Nanobody design log: Emiliania huxleyi terminase small subunit

The most distinctive residue of this site is a methionine on a target helix, a flexible, greasy side chain with acidic residues close by. The target is the terminase small subunit from Emiliania huxleyi, possibly a single domain of it; proteins of this family typically help viruses recognise their DNA for packaging. Every statement about binding on this page, like every structure, came out of a computer model, and nothing was measured.

Target sequence: MESLETIQAALVADPGNAQQTAHKGEVVTALKARLAEVMAKLENDTDNEEMLTLAADLGEVIENAEK
Starting nanobody (VHH), the first baseline: QVQLQESGGGLVQAGGSLRLSCAASGNDFSIYKWGWYRQAPGKEREFVAGILWEGITNYADSVKGRFTISRDNAKNTVYLQMNSLKPEDTAVYYCAVLARDRLRGPPLRYYWGQGTQVTVSS

Predicted starting complex, target first:
Amino acid sequence: MESLETIQAALVADPGNAQQTAHKGEVVTALKARLAEVMAKLENDTDNEEMLTLAADLGEVIENAEK
Amino acid sequence: QVQLQESGGGLVQAGGSLRLSCAASGNDFSIYKWGWYRQAPGKEREFVAGILWEGITNYADSVKGRFTISRDNAKNTVYLQMNSLKPEDTAVYYCAVLARDRLRGPPLRYYWGQGTQVTVSS
């Protein structure tokens, strides 16, 4: 699957590209599912710095992609 | 930084209902997950219910079907509707958020309210 960086670069060059817009949606959906998994693990381990860092990194990527 | 204020706790008879509220306030924060936790005397704090930024909910097995978490994004408030209460539900209930405080840097943190007492008499 194409990386989010590649998809975003293609959309900067061609903002109306329907295939790349759909690809971005799929990647963002997968990232949100991964973030939900990490947040579920944190429910019973709320001070886990490794998981908190992973969740923060995923959240930042998702937020930037949806700007 | 994010601040949480719980309300709605109290004394209720078994079979009764209570609704807890938790309002979040502060500058420049993003909330990824709202949660309710509870702690009975002499026990570990336990997860009760959570709602994610997409609206997906999750519940501890012991409260499924009786408790409902919901959110009002316009008011930055989460609710816990507690029905069919049992003496075993007696605890201090804490609102928690997993959030980023953009003024304090990048790490995601749990922020906790002060707690509200729920006492269910038999």

Both chains are numbered sequentially as shown, so nanobody numbers follow no antibody scheme. The methionine is Met39 of the target. In the starting model it was covered by the binder's Lys33 (CDR1), Leu52 and Trp53 (CDR2) and Leu98 (CDR3). Lys33 also formed a salt bridge with target Glu43. Binder Tyr32 (CDR1) lay against target Leu35 and Gly59 and hydrogen-bonded to Glu63. From CDR3, Leu108 sat on target Ala55 and Ala56, while Tyr110 covered Leu42 and Thr46. The site is therefore a greasy strip edged with acids, plus one basic residue, Lys32.

Entry for the first design, Y32W/L108D, binder against the target: a large predicted regression from the baseline, which stayed as it was. Tyr32 had combined packing on Leu35 and Gly59 with a hydrogen bond to Glu63, and Leu108 had rested on Ala55 and Ala56. The model could not place either new side chain reliably. A likely contributor is the charge that L108D brought to a spot lined by two alanines, though the two swaps were not separated.

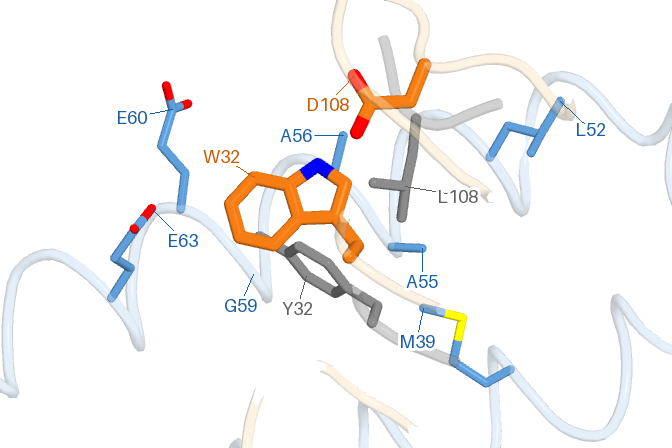
Y32W/L108D, with the old side chains in gray, the new ones in orange and target residues, including Ala55, Ala56, Gly59 and Glu63, in blue. Only one of the repeated predictions is pictured each time, with dashes for its possible hydrogen bonds; the description keeps to bonds found in a majority of the models.

Quick pass on L52I/E54D/P107I: it seemed to help binding by a large predicted margin, and all three swaps were carried into the new baseline. In CDR2, Ile52 kept its packing on Met39 but lost Ala36, and Asp54 no longer held the salt bridge that Glu54 had made with Lys32. In CDR3, Ile107 only grazed Ala56, where Pro107 had made no steady contact. Lys33 also lost a hydrogen bond to the backbone of Met39. On paper that is a net loss of contacts, so they do not explain the gain.

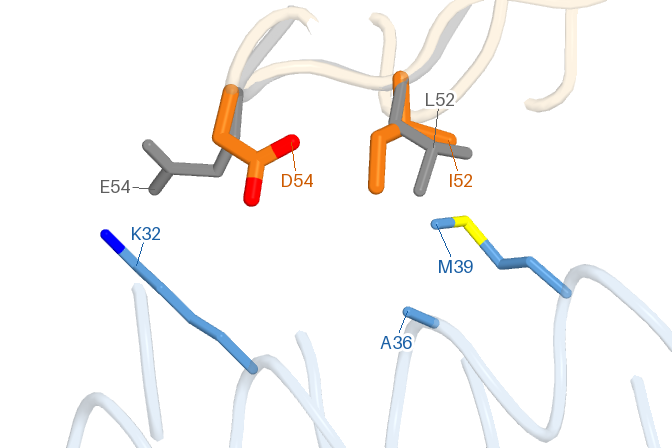
L52I/E54D in CDR2, shown with target residues Lys32, Ala36 and Met39.

Assuming the binder acquired Y32D/Y110S, the complex with the target was predicted to be much less stable, so the baseline was kept. Tyr32 now hydrogen-bonded to the backbone of Gly59 as well as to Glu63, besides packing on Leu35 and Gly59; Tyr110 packed on Thr46. Neither replacement settled into a trustworthy position. Both swaps removed an aromatic ring, which probably left greasy surface uncovered, but the shares of the two cannot be told apart.

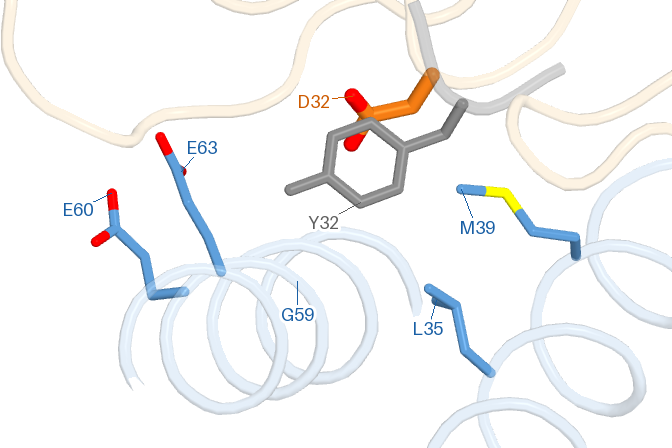
Y32D in CDR1, shown with target residues Leu35, Met39, Gly59, Glu60 and Glu63.

Against the target, the Y32W/I107V form was predicted to perform worse than the baseline, a plain loss, and was not carried forward. Trp32 packed on Ala56 and Gly59, but the contact with Leu35 and the hydrogen bonds to Glu63 and the Gly59 backbone were gone. Val107 lost the faint touch on Ala56. Elsewhere, Lys33 regained its bond to the Met39 backbone while Arg100 lost its bond to that of Ala56. Tryptophan offers a large ring but no hydroxyl, which may be part of the cost.

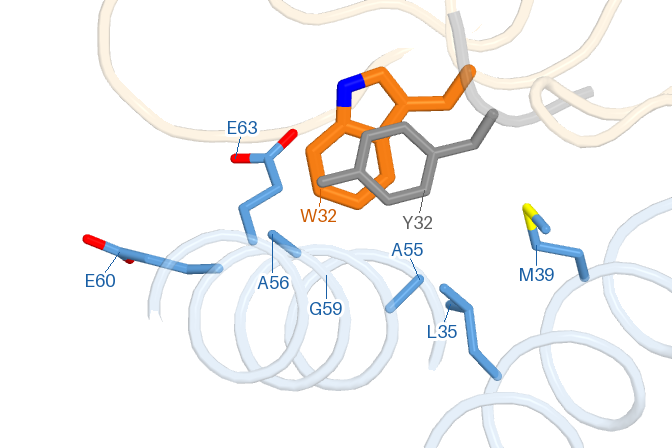
Y32W in CDR1, shown with target residues Leu35, Ala56, Gly59 and Glu63 among others.

If Y32D/N58S/R109S were made, binding to the target would probably be badly compromised, according to the model, and the baseline did not move. Asp32 packed on Met39 instead of making Tyr32's contacts with Leu35, Gly59 and Glu63. Ser58, in CDR2, kept Asn58's hydrogen bond to Glu43. Ser109, in CDR3, gave up the salt bridge that Arg109 had held with Glu49. Losing the tyrosine's ring and hydroxyl together is a plausible reason, though three swaps came at once.

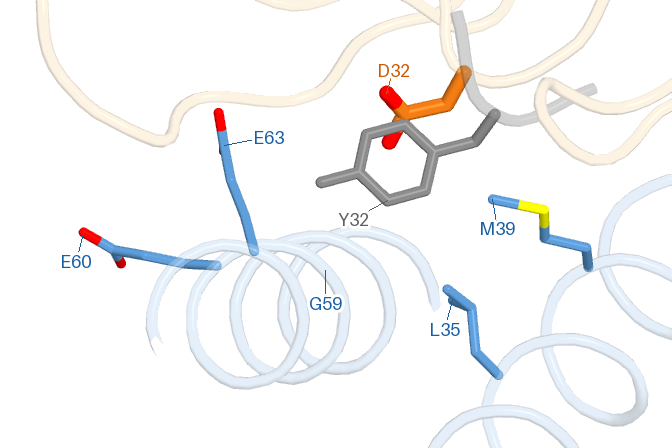
Y32D in CDR1, in the design with N58S and R109S, shown with target residues Leu35, Met39, Gly59 and Glu63 among others.

The predicted interface for K33Y/I52D against the target was likely equal to that of the baseline, and the swaps were not kept. Lys33 had packed on Met39 and paired with Glu43; Tyr33 packed on both and hydrogen-bonded to Glu43. Asp52 merely brushed Met39, where Ile52 had packed on it. Trp53 gained contact with Glu63 and lost Lys32. A tyrosine hydroxyl can hydrogen-bond to an acid, which may have partly made up for the missing positive charge.

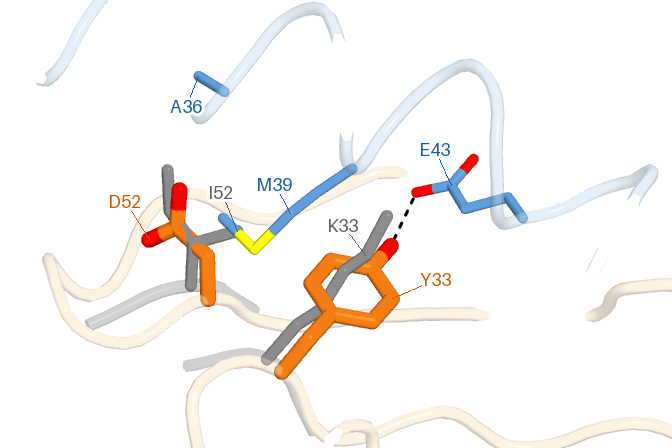
K33Y/I52D, shown with target residues Ala36, Met39 and Glu43.

Entry for L108Y/R109Y, binder against the target: a large predicted regression from the baseline, which remained in place. Leu108 had packed on Ala55 and Ala56, and Arg109 had formed a salt bridge with Glu49. The model was unsure where either new tyrosine should go. Tyrosine is larger and more polar than leucine, so it may suit the alanine pair poorly, but this design alone does not say which swap did the harm.

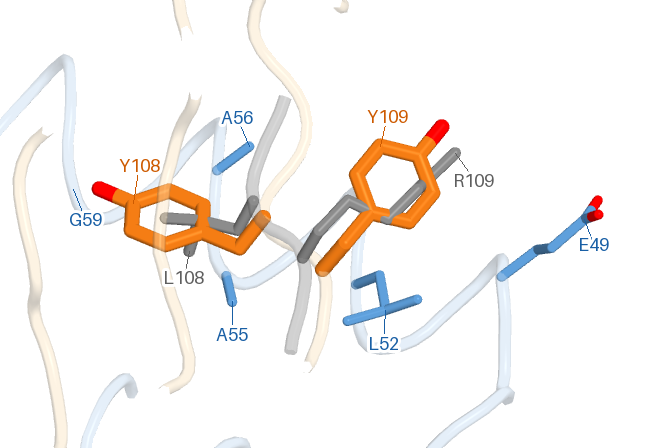
L108Y/R109Y in CDR3, shown with target residues Glu49, Leu52, Ala55, Ala56 and Gly59.

Quick pass on I52D/R109Y: it seemed to help binding, a plain predicted improvement, and both swaps joined the baseline. Asp52 made only a glancing contact with Met39, and Tyr109 a similarly light one with target Leu52, in place of Arg109's salt bridge with Glu49. Lys33 stopped packing on Met39. Trp53 gained Glu63 and lost Lys32. The listed contacts became weaker overall, so they do not account for the improvement, and credit cannot be divided between the two swaps.

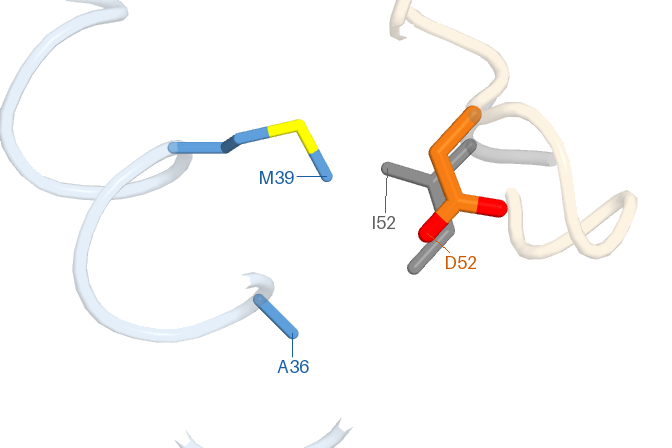
I52D in CDR2, shown with target residues Ala36 and Met39.

Assuming the binder acquired Y32R/W53S/R100E, the complex with the target was predicted to be far less stable, and the swaps were dropped. In the baseline, Tyr32 packed on Leu35 and Gly59 and bonded to Glu63, Trp53 packed on Leu35, Ile62 and Glu63, and the side chain of Arg100 hydrogen-bonded to the backbone of Ala56. None of the three replacements had a dependable position. Removing two aromatic residues that shared Leu35 probably hurt, though the reversed charge at position 100 may also have counted.

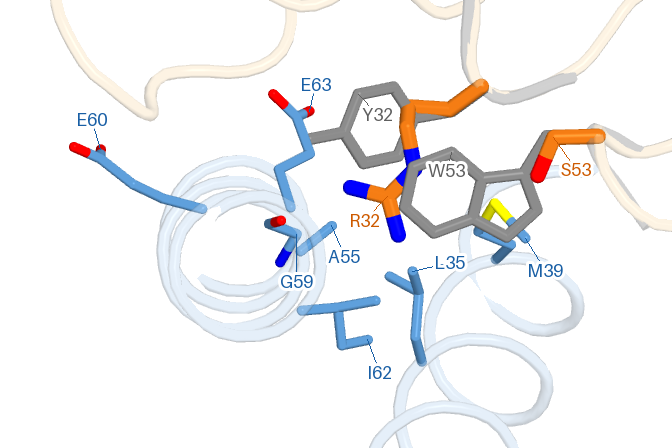
Y32R/W53S laid onto the earlier design's pose, shown with target residues Leu35, Gly59, Ile62 and Glu63 among others.

Against the target, the W53D/L108A/Y110N form was predicted to perform much worse than the baseline, which was retained. Trp53 had covered Leu35, Ile62 and Glu63; Leu108 had covered Ala55 and Ala56; Tyr110 had covered Leu42 and Thr46. The model placed none of the new side chains with confidence. All three swaps cut back nonpolar bulk, a reasonable explanation for the loss as a whole, but not for the share of any one.

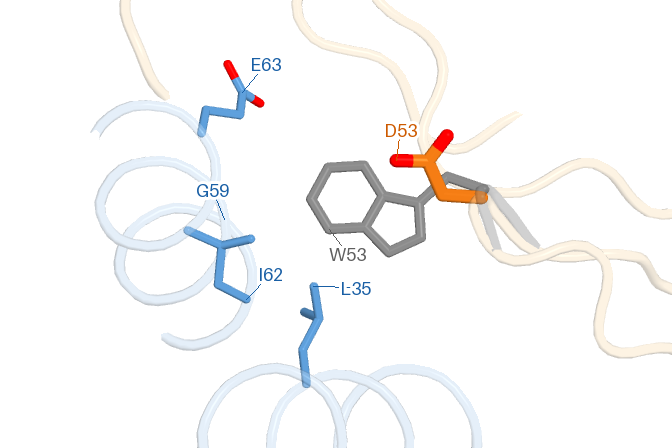
W53D laid onto the earlier design's pose, shown with target residues Leu35, Gly59, Ile62 and Glu63.

If N58Y/Y110R were made, binding to the target would probably be severely compromised in the model's view, and the baseline stood. Asn58 had hydrogen-bonded to Glu43, and Tyr110 had packed on Leu42 and Thr46. Neither Tyr58 nor Arg110 could be positioned reliably. Arginine trades the aromatic ring for a charge beside Leu42, which may be unfavorable; the effect of the much larger residue at 58 remains unclear.

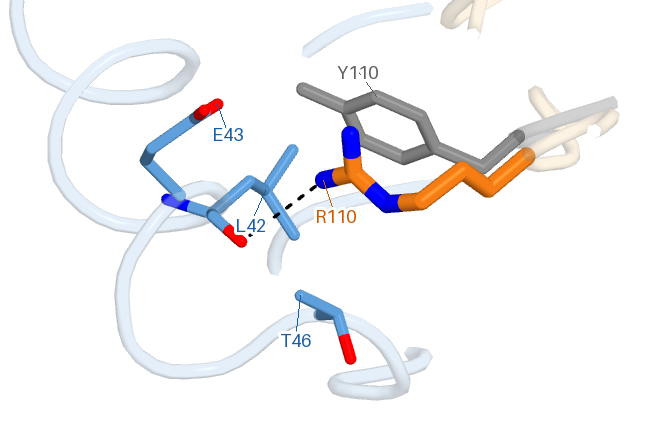
Y110R in CDR3, shown with target residues Leu42, Glu43 and Thr46.

The predicted interface for R100K/L108Y against the target was likely far worse than that of the baseline, so neither swap was carried forward. Arg100 had used its side chain to hydrogen-bond to the backbone of Ala56, next to Leu108's packing on Ala55 and Ala56. Both new residues were left without a clear placement. Lysine keeps the positive charge, so charge alone does not explain the result; the larger, more polar Tyr108 is a possible cause.

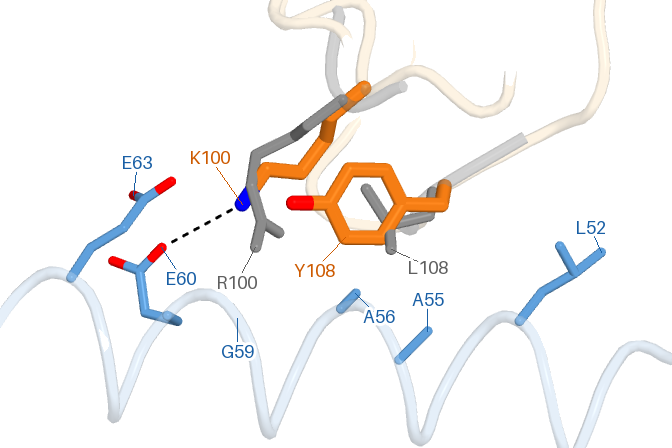
R100K/L108Y in CDR3, shown with target residues Ala55, Ala56, Gly59 and Glu63 among others.

Entry for D54Y/Y110S, binder against the target: a large predicted regression from the baseline, which was left unchanged. Asp54 had by now formed a salt bridge with Lys32, and Tyr110 packed on Leu42 and Thr46. The modelled positions of Tyr54 and Ser110 were both untrustworthy. One swap removed the negative charge facing Lys32 and the other removed a ring from a greasy spot; either loss could matter.

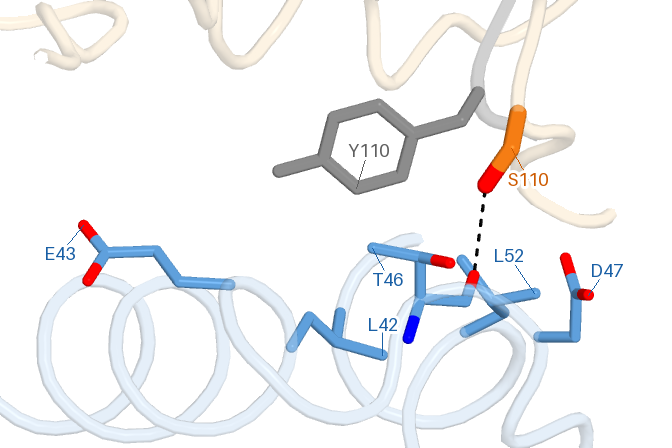
Y110S in CDR3, shown with target residues Leu42, Glu43, Thr46, Asp47 and Leu52.

Quick pass on Y32I/Y110N: it seemed to hurt binding by a large predicted margin, and the baseline was kept. Tyr32's packing on Leu35 and Gly59, its bond to Glu63 and Tyr110's cover over Leu42 and Thr46 had no reliable replacement in the model. Isoleucine is nonpolar but has neither ring nor hydroxyl, so it probably cannot do both of Tyr32's jobs. The simultaneous change at 110 prevents a firmer reading.

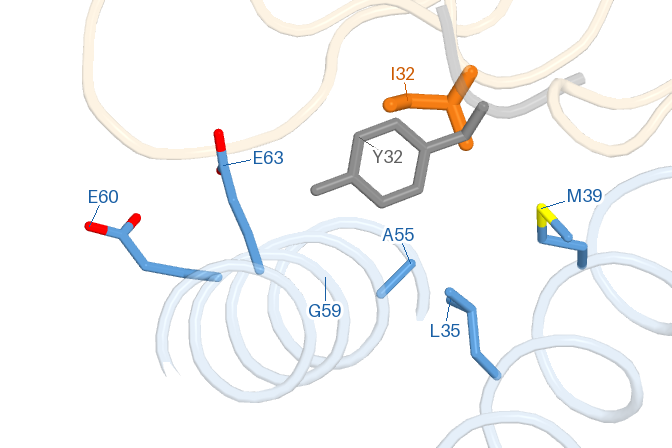
Y32I in CDR1, shown with target residues Leu35, Met39, Gly59 and Glu63 among others.

Assuming the binder acquired Y32W/L98I, the complex with the target was predicted to be much less stable, and the swaps were set aside. Tyr32 had its usual contacts with Leu35, Gly59 and Glu63, while Leu98 packed on Met39 from CDR3. Neither Trp32 nor Ile98 was placed with any certainty. Leucine to isoleucine changes shape but not greasiness, and the contacts do not show which swap mattered more.

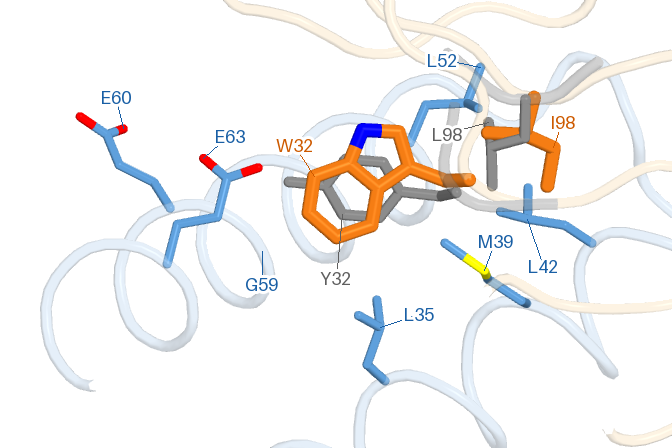
Y32W/L98I, shown with target residues Leu35, Met39, Gly59 and Glu63 among others.

Against the target, the Y32H/K33R/W53R form was predicted to perform far worse than the baseline, which did not change. Arg33 kept the salt bridge with Glu43 and packed on Met39, and Arg53 formed a salt bridge with Glu63. His32, however, only skimmed Glu63, and Trp53's packing on Leu35 and Ile62 was gone. New contacts from Tyr37 to Thr46 and from Tyr110 to Leu52 did not rescue the prediction. Added charge probably could not replace the lost aromatic cover.

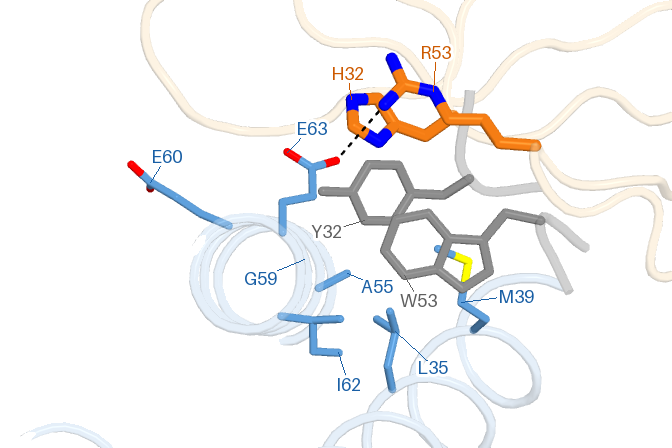
Y32H/W53R, shown with target residues Leu35, Gly59, Ile62 and Glu63 among others.

If Y32N/D54N were made, binding to the target would probably be greatly compromised, by the model's estimate, and the baseline held. Asn32 lightly touched Leu35 and Met39, without Tyr32's bond to Glu63. Asn54 just reached Lys32, without the salt bridge that Asp54 had made, and Trp53 lost Glu63. Asparagine has no charge to pair with lysine and no ring to cover leucine, so both swaps may have contributed.

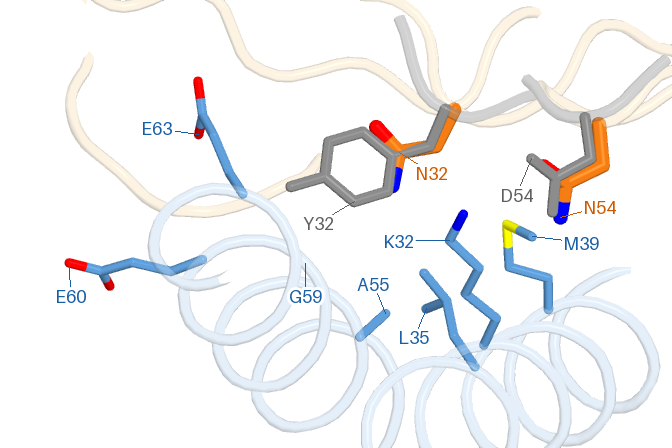
Y32N/D54N, shown with target residues Lys32, Leu35, Gly59 and Glu63 among others.

The overall best was therefore the L52I/E54D/P107I design with I52D/R109Y added. Relative to the start it carried L52D, E54D, P107I and R109Y, and it was predicted to bind far better, with moderate confidence in the modelled interface.

Final nanobody: QVQLQESGGGLVQAGGSLRLSCAASGNDFSIYKWGWYRQAPGKEREFVAGIDWDGITNYADSVKGRFTISRDNAKNTVYLQMNSLKPEDTAVYYCAVLARDRLRGPILYYYWGQGTQVTVSS

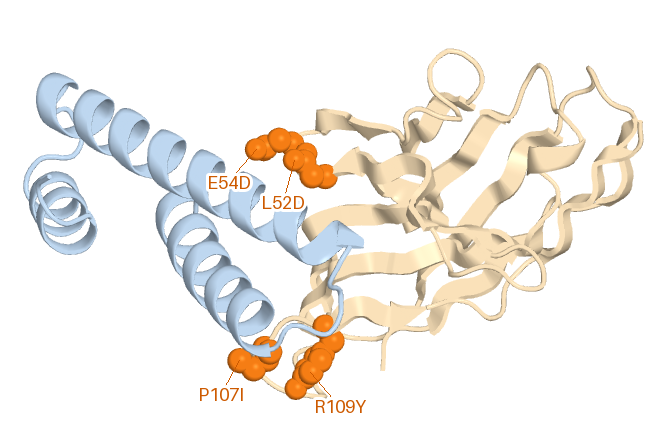
The whole final complex, with the target in pale blue, the binder in pale orange and the side chains that differ from the start as orange spheres.

What this target wants, as far as the predictions go, is a binder that covers the greasy strip with aromatic and aliphatic side chains and meets the charges at its edge. Position 32 favors tyrosine, whose ring reaches Leu35 and Gly59 while its hydroxyl can serve Glu63. Tryptophan, aspartate, arginine, isoleucine, histidine and asparagine all fared worse there, though always alongside other swaps. Position 53 favors tryptophan over Leu35 and Ile62; serine, aspartate and arginine came only in losing combinations. Position 110 favors tyrosine near Leu42 and Thr46, with serine, asparagine and arginine best avoided. Position 108 favors leucine against Ala55 and Ala56, since designs with aspartate, alanine or tyrosine there all lost heavily.

Other positions call for more caution. At 33, a partner for Glu43 looks useful, and tyrosine was tolerated beside I52D. Aspartate at 54 can pair with Lys32, and arginine at 100 can reach the Ala56 backbone, but their replacements were never tested alone. The same holds for leucine at 98. Positions 52 and 109 look more adaptable: aspartate and tyrosine there were part of the best design, even though they gave up packing on Met39 and a salt bridge with Glu49. The predictions thus favor protecting the aromatic and leucine anchors first, and not judging a swap by its number of contacts alone.